# Side-chain requirements for an antibody Fv against a STAS domain

A phenylalanine projects from a helix of a STAS domain-containing protein from Pseudomonadota, flanked in sequence by two small alanines. This protein is the target, and the binder is an antibody Fv with heavy (HC) and light (LC) chains. All structures and effects on binding are computational predictions, not measurements.

Target sequence: MSIPGLHLTQIGSGDFLLEPSRSLNICDQDQLIERIATRLQQARASRLYYDLAEQAIIDPVYYAWLNALARTTGAINVRMVCVHMQPTAAFALAQFTHEIPAFETALDISGWQRTEQ

Starting design: VH: QVQLQQSGPELVKPGVSVKISCKASGYTFTRYIIYWVKQRPGQGLEWIGWIYARMGLTKYNEKFKGKATLTADTSSSTASMQLSSLTSEDSAVYFCARGSLGGMAYWGQGTSVTVSS VL: DIVLTQSPASLAVSLGQRATISCRASESIYDSYQTYLNWYQQKPGQPPKLLIYRASSLQSGIPARFSGSGSRTDFTLTINPVEADDVATYYCQQITYDSVTFGSGTKLEIK

Co-folded model of the target and the binder:
Amino acid sequence: MSIPGLHLTQIGSGDFLLEPSRSLNICDQDQLIERIATRLQQARASRLYYDLAEQAIIDPVYYAWLNALARTTGAINVRMVCVHMQPTAAFALAQFTHEIPAFETALDISGWQRTEQ
Amino acid sequence: QVQLQQSGPELVKPGVSVKISCKASGYTFTRYIIYWVKQRPGQGLEWIGWIYARMGLTKYNEKFKGKATLTADTSSSTASMQLSSLTSEDSAVYFCARGSLGGMAYWGQGTSVTVSS
Amino acid sequence: DIVLTQSPASLAVSLGQRATISCRASESIYDSYQTYLNWYQQKPGQPPKLLIYRASSLQSGIPARFSGSGSRTDFTLTINPVEADDVATYYCQQITYDSVTFGSGTKLEIK
């Protein structure tokens, strides 16, 4: 089942990859988060990788979206890890310095698994 | 409280290398960009580069590529800059600074490097 | 690279008066979370001290008599009223992902 504006793919036992598209509409956050969380619960997910490969800029609205999603996935015992961050997005993220993000970051999927232990 | 403690003054001969350290405390070292800045006596401020340890990213001013090498040791919360092949043009005070909200809000005390024959 | 042109190079102002320092950017600077315009104060023998970030935001602990304004290519630091403790050199700065540049500095003196 597809969710508009993204692909949600199982990539391992309990591991999911979310690939947002340019058409992803984060204005209806509650409904979008509910759909994602439902798919993750049905699949008994433990980790959600959020792909930032196409996100060159993280502004405050997008940062709030990432945190809202991560708080919900955390509440259902799914660890959210943002991966493939472009250098420009990483630079922007470093500027949000007075908040601790609810999501984790890693260079790629295998690097995250090693660094969390 | 955020502090950046730099290594002490260096008096060196031309042609050698020097390594300046910047030990961070009072915050999560890997979350923030460390900038390096040069100031020659009686002169203005010149950006050398920055390092973002969380993402393993560095960026250099083209003028300092081949001159400066930036590293970070996350276990000791220490950023370092190596200056190679020193000449009298490298005699300056060198600062490290931590980024915050788009500015350089916290500065080390400066490290004086004097290159004399 | 963005070149920042500060004017004047030096400025003498009477105590209690207004000081105005200009910074002109060679390219338009937008408040885009990738591009920032900042102001610093530096006294001899000390590191620079951040006064204003993102063109107009006052850094914590800085007196309200310092203010920043402007947009795109033209930016201004205002000190009103000038006090004796304000004798220093002032720098504007831009930060982008690609580069960081500083203005050449403005020395403020009391006349």

Numbering is sequential along each chain shown, and residues without an HC or LC label belong to the target. At the start, that phenylalanine, Phe91, is surrounded by HC Ile33, HC Trp50, LC Ile95 and LC Tyr97. CDR-H2 reaches Met85 and Thr105, CDR-H3 meets Gln95 and His98, and CDR-L1 lies against Asp59 and Pro60.

## HC Y32L, Y35R and L101Q

By the model's reckoning, the HC Y32L, Y35R and L101Q variant is a far weaker binder than the starting design, which is retained. Originally, HC Tyr32 hydrogen-bonds to the Thr97 backbone, HC Tyr35 grazes Phe91 and Gln95, and HC Leu101 rests on His98. The variant cannot be placed reliably. A charge beside Phe91 may be costly, but no mutation is isolated.

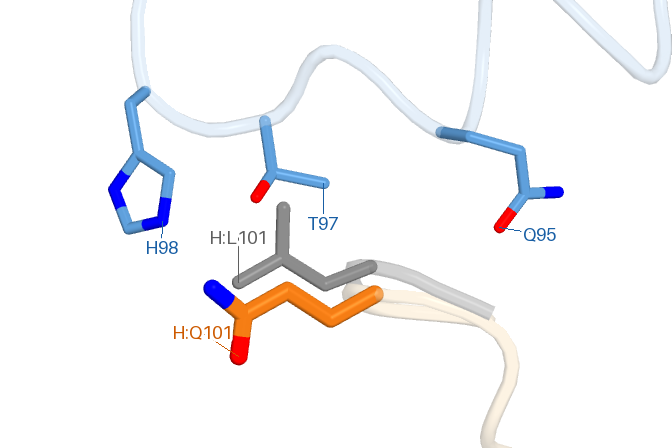
HC L101Q near target Gln95, Thr97 and His98, with the old side chain gray, the new one orange and target residues blue. These views use one predicted model apiece and draw its polar contacts as dashes; the text follows the consensus of the predictions, so the two can differ.

## HC R31E and Y32T with LC Q34S

With HC R31E, HC Y32T and LC Q34S, predicted binding holds, and the starting design stays. HC Thr32 loses the tyrosine's hydrogen bond to Thr97, while HC Glu31 and LC Ser34 only brush Ile100 and Ile57, respectively, where their predecessors made firm contact. These interactions appear to contribute little.

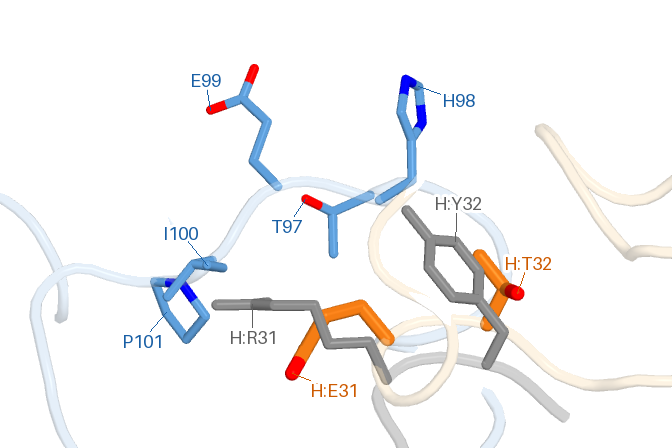
HC R31E and Y32T beside target Thr97, His98 and Ile100.

## HC R54E, M55F and S100G

The modeled complex suggests that HC R54E, M55F and S100G tighten binding, and all three are carried forward. HC Phe55 keeps the methionine's contacts with Met85 and Ala90 and extends to Leu93 and Thr105. HC Glu54 hydrogen-bonds to Thr105 as the arginine did, despite the reversed charge. HC Gly100 skims Ala94 and Gln95, whereas the serine skimmed Thr97. Fuller coverage of a largely nonpolar patch by the ring is a plausible, though unisolated, cause.

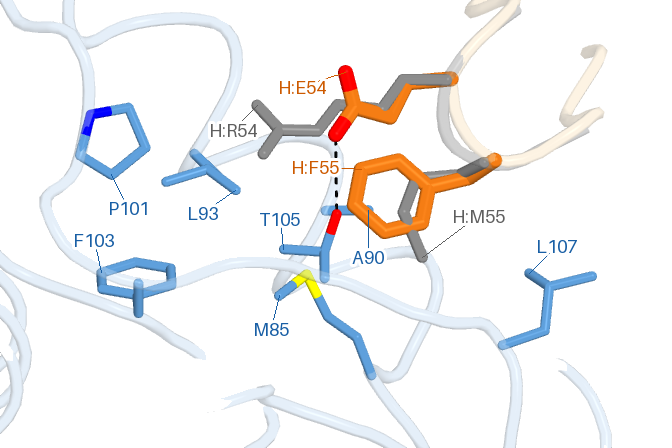
HC M55F and R54E with target Met85, Ala90, Leu93 and Thr105.

## HC G102Q with LC Y36E and Y97G

Combining HC G102Q with LC Y36E and Y97G seems to hurt predicted binding severely, and the design is discarded. Beforehand, the HC Gly102 backbone and LC Tyr36 both engage Gln95, while LC Tyr97 covers Pro87, Thr88 and Phe91. No dependable complex emerges afterward. Removing two aromatic rings probably strips much of the surface that cradles the helix.

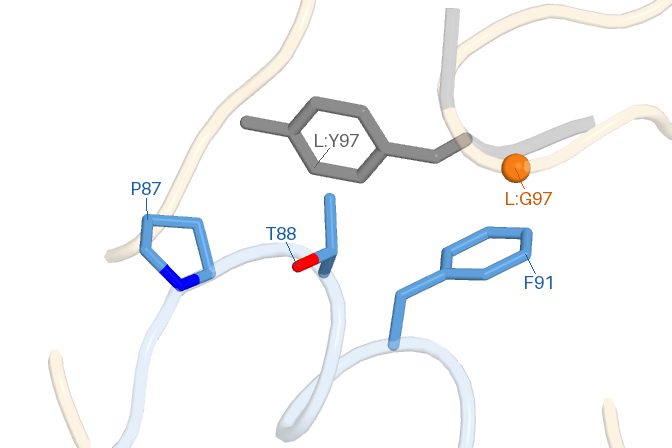
LC Y97G, superimposed on the earlier pose, with target Pro87, Thr88 and Phe91.

## HC L57N with LC Y33L and Y97F

The model rates the variant bearing HC L57N, LC Y33L and LC Y97F a far weaker binder than the best design so far, which stands. HC Leu57 and LC Tyr97 previously share Pro87, and LC Tyr33 leans on Pro60; the new arrangement is uncertain. Proline rings suit nonpolar and aromatic partners, so the polar asparagine or the lost CDR-L1 ring could be responsible.

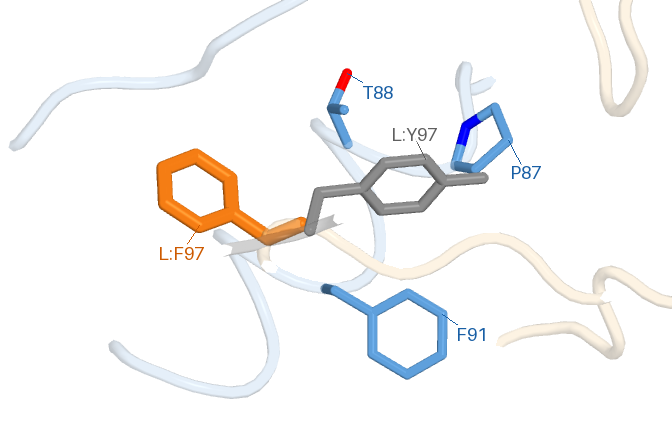
LC Y97F beside target Pro87, Thr88 and Phe91.

## LC Y36K, T96K and Y97L

For LC Y36K, T96K and Y97L, computed binding worsens greatly, and none is kept. The mutations remove the tyrosines lying against Gln95 and Phe91 and replace LC Thr96, at the fringe of Phe91, with lysine. No trustworthy pose results. The cost of drawing two lysines out of water toward an uncharged surface is one possible reason.

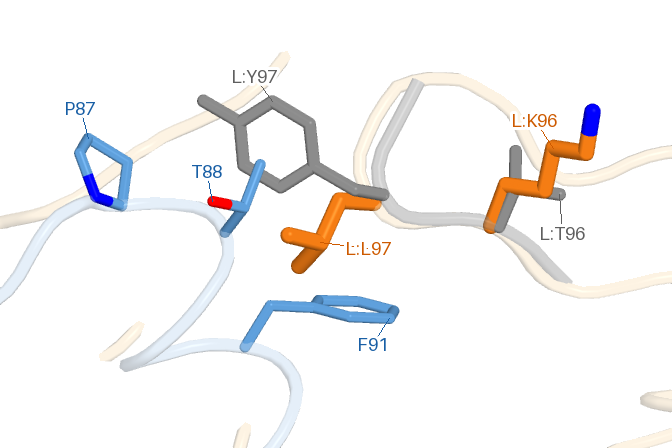
LC Y97L and T96K, superimposed on the earlier pose, with target Pro87, Thr88 and Phe91.

## HC I33Y and Y35W

Modeling suggests that HC I33Y and Y35W loosen binding drastically, so both are dropped. HC Ile33 fits against Phe91 and Ala94, with HC Tyr35 just reaching Phe91 and Gln95. Both replacements are larger, and the model finds no convincing placement, perhaps because they crowd the space that the helix occupies.

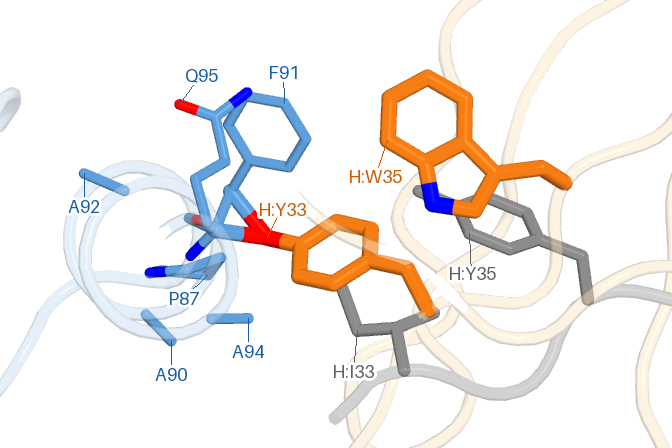
HC I33Y and Y35W around target Phe91, Ala94 and Gln95.

## HC L101Y and G102R with LC Y97F

Together, HC L101Y, HC G102R and LC Y97F seem to do little to predicted binding and are not adopted. HC Tyr101 preserves the backbone hydrogen bond with Gln95 and adds contact with Thr97 and His98. HC Arg102 gives up the glycine's bond to Gln95 and merely grazes His98, but HC Tyr35 and HC Gly100 now bond to Gln95, possibly compensating. LC Phe97 retains the tyrosine's contacts, so the earlier loss involving LC Y97F more likely arises from HC L57N or LC Y33L.

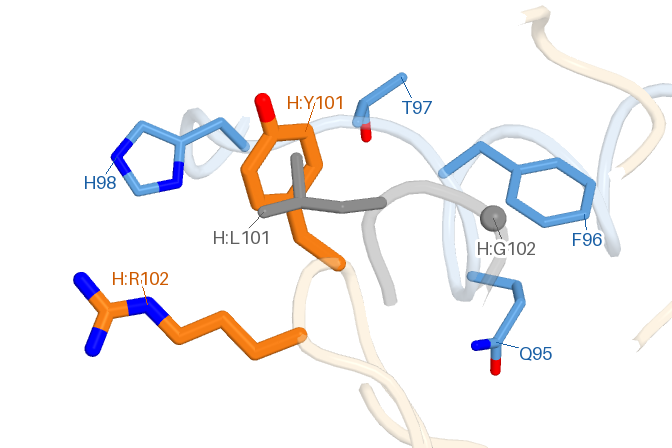
HC L101Y and G102R near target Gln95, Thr97 and His98.

## HC W50I with LC Y33G and I95L

By the model's estimate, HC W50I with LC Y33G and I95L gives a much weaker binder, leaving the best design so far in place. Before mutation, HC Trp50 and LC Ile95 both press against Phe91, and LC Tyr33 meets Pro60. The variant has no reliable orientation. Reshaping the Phe91 pocket while uncovering Pro60 plausibly sacrifices too much nonpolar contact.

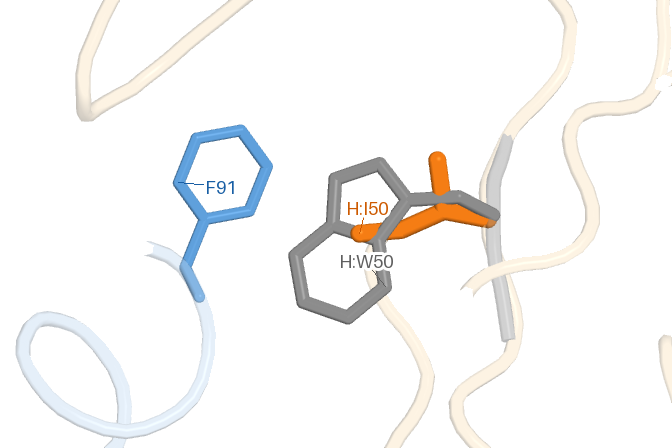
HC W50I, superimposed on the earlier pose, with target Phe91.

## HC Y32R, I33T and G102E

With HC Y32R, I33T and G102E, predicted binding falls sharply, and the design is set aside. The original residues contact, in turn, Thr97, the Phe91 and Ala94 pair, and Gln95; their replacements cannot be located with confidence. Threonine may be too small and polar to stand in for HC Ile33, although either new charge could contribute.

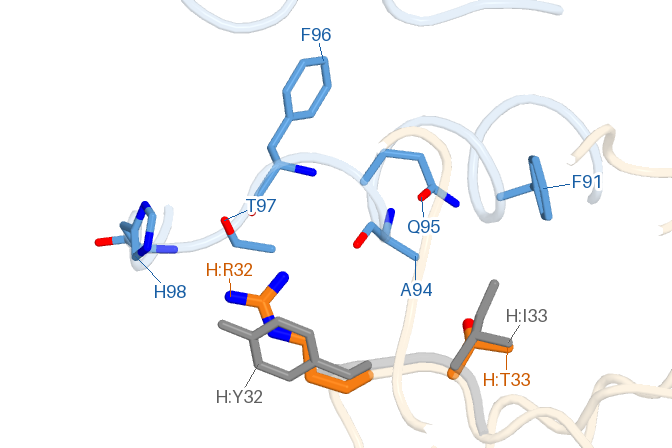
HC I33T and Y32R, superimposed on the earlier pose, with target Phe91, Ala94 and Thr97.

## HC Y35H, F55Y and L101Y

The model suggests that HC Y35H, F55Y and L101Y greatly loosen binding, and none is retained. No credible complex is obtained. Because HC Tyr101 can preserve the leucine's backbone bond with Gln95, suspicion falls on the other mutations. HC Tyr55 would bring a hydroxyl toward nonpolar Met85, Ala90 and Leu93, and HC His35 would put a shorter, more polar ring near Phe91 and Gln95.

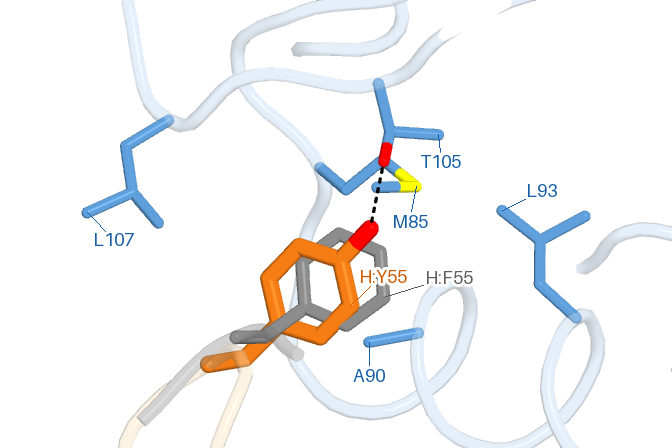
HC F55Y among target Met85, Ala90, Leu93, Thr105 and Leu107.

## HC Y32L and I33L

The HC Y32L and I33L pair seems to leave computed binding about level and is not carried forward. HC Leu32 lets go of Thr97, again suggesting a dispensable contact, and HC Phe55 exchanges Ala90 for Ala106. HC Leu33 meets Phe91 and Ala94 as isoleucine does, consistent with a preference for a medium-sized aliphatic side chain.

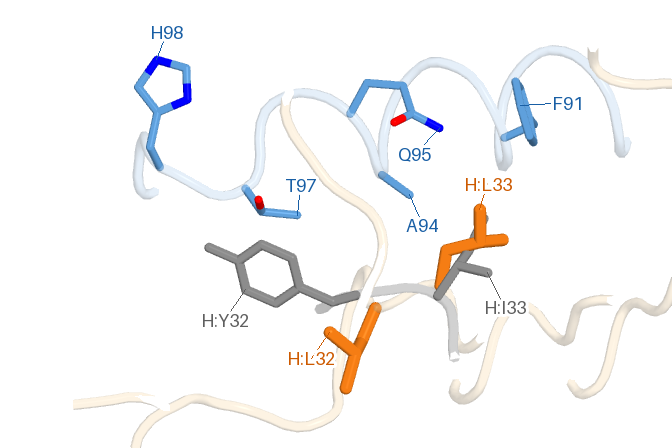
HC I33L and Y32L with target Phe91, Ala94 and Thr97.

## HC R31K and G56R with LC Y33W

By the model's reckoning, the HC R31K, HC G56R and LC Y33W variant is a stronger binder, and it becomes the best design so far. Where LC Tyr33 rests on Pro60 alone, LC Trp33 also spans Ile57, Asp59, Ala92 and Phe96. HC Arg56 reaches Leu107 from a previously unengaged position, while HC Lys31 remains marginal. The broad indole may help by bridging two target segments, and the long arginine by covering a leucine, but their shares cannot be separated.

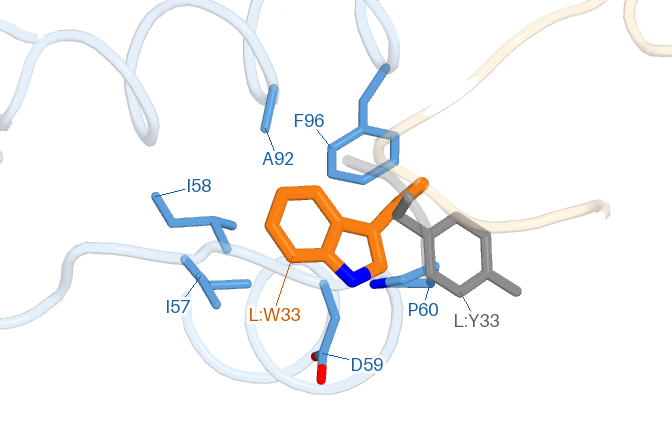
LC Y33W with target Ile57, Asp59, Pro60, Ala92 and Phe96.

## HC F55R and R56K

For HC F55R and R56K, predicted binding worsens markedly, and both are discarded. Beforehand, HC Phe55 sits among Met85, Ala90, Leu93 and Thr105, with HC Arg56 against Leu107; afterward, the binding mode is unresolved. Since lysine conserves the arginine's charge, the likelier cause is replacing the phenyl ring with a charged group in a hydrophobic patch.

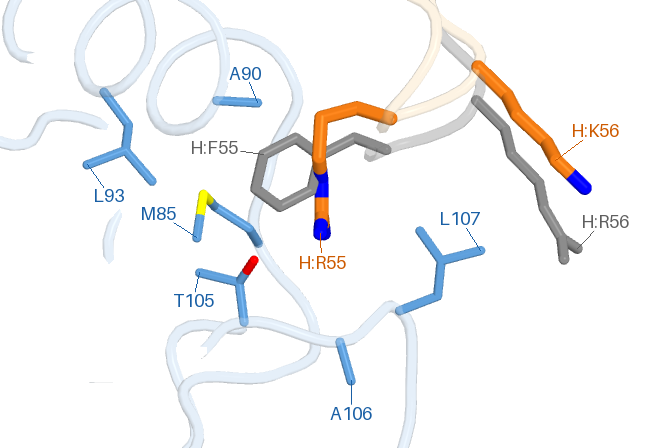
HC F55R and R56K near target Met85, Ala90, Leu93 and Leu107.

## HC Y32Q and Y52I with LC T96L

The modeled complex suggests that HC Y32Q, HC Y52I and LC T96L loosen binding greatly, so none is kept. HC Ile52 holds Ala90 but loses the tyrosine's contact with Ala94, while HC Gln32 and LC Leu96 disengage from Thr97 and the edge of Phe91. The Fv shifts: HC Ile33 and HC Tyr35 gain contact with Gln95, but HC Leu101 loses its backbone bond there and LC Tyr36 its packing. As other designs tolerate losing HC Tyr32, the missing HC Tyr52 ring or LC T96L is more suspect.

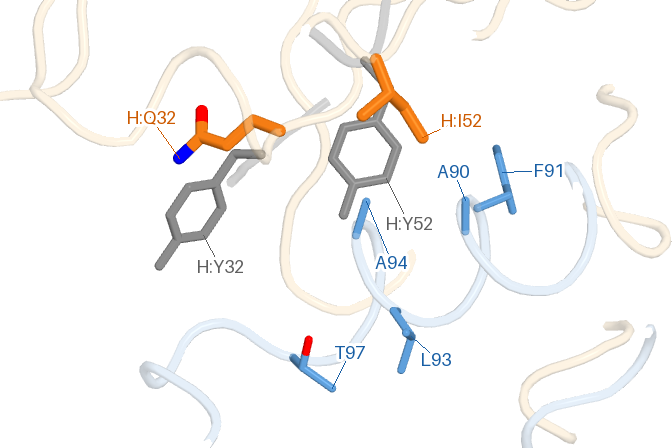
HC Y52I and Y32Q with target Ala90, Ala94 and Thr97.

## LC Q34G and Y36M

The LC Q34G and Y36M mutations seem to help predicted binding, and both are carried forward. LC Gly34 abandons a faint contact with Ile57, and LC Met36 lies against Phe96, whereas the tyrosine lay against Gln95. HC Tyr35 now hydrogen-bonds to Gln95, and HC Phe55 trades Leu93 for Leu107. Flexible, nonpolar methionine may suit Phe96 while leaving Gln95 room to settle against the HC, though the glycine could also relax the loop.

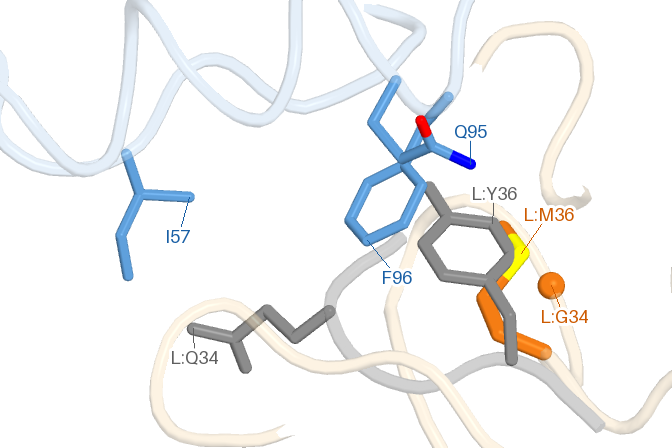
LC Y36M and Q34G with target Ile57, Gln95 and Phe96.

## The resulting design

The best design overall carries HC R31K, R54E, M55F, G56R and S100G with LC Y33W, Q34G and Y36M. It is predicted to bind far better than the starting design, with moderate confidence in the modeled interface.

Final design: VH: QVQLQQSGPELVKPGVSVKISCKASGYTFTKYIIYWVKQRPGQGLEWIGWIYAEFRLTKYNEKFKGKATLTADTSSSTASMQLSSLTSEDSAVYFCARGGLGGMAYWGQGTSVTVSS VL: DIVLTQSPASLAVSLGQRATISCRASESIYDSWGTMLNWYQQKPGQPPKLLIYRASSLQSGIPARFSGSGSRTDFTLTINPVEADDVATYYCQQITYDSVTFGSGTKLEIK

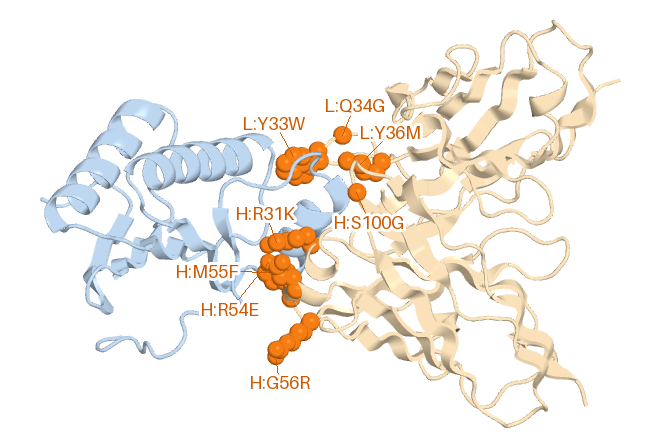
The whole final complex, with the target pale blue, the binder pale orange and side chains that differ from the start as orange spheres.

## What the target wants from a binder

The predictions favor a hydrophobic enclosure for Phe91 and its helix: isoleucine or leucine at HC position 33, tyrosine or phenylalanine at LC position 97, and retention of HC Trp50, HC Tyr52, HC Leu57 and LC Ile95. Gln95 supplies the polar anchor, hydrogen-bonded by HC Tyr35 and the CDR-H3 backbone from HC Gly100 to HC Gly103.

On one flank, they favor HC Phe55 over Met85 and Ala90, a hydrogen-bonding partner for Thr105 at HC position 54, and HC Arg56 against Leu107. On the other, they favor LC Trp33, which covers Pro60, Tyr63 and Phe96 and bonds to the Ile58 backbone, with LC Met36 beside Phe96. HC positions 31 and 32 and LC position 34 appear more permissive.

Because every design combines mutations, these preferences remain inferences. The predictions nonetheless argue against adding charge or bulk around Phe91, shrinking the aromatic residues that line the helix, and placing polar groups at HC position 55.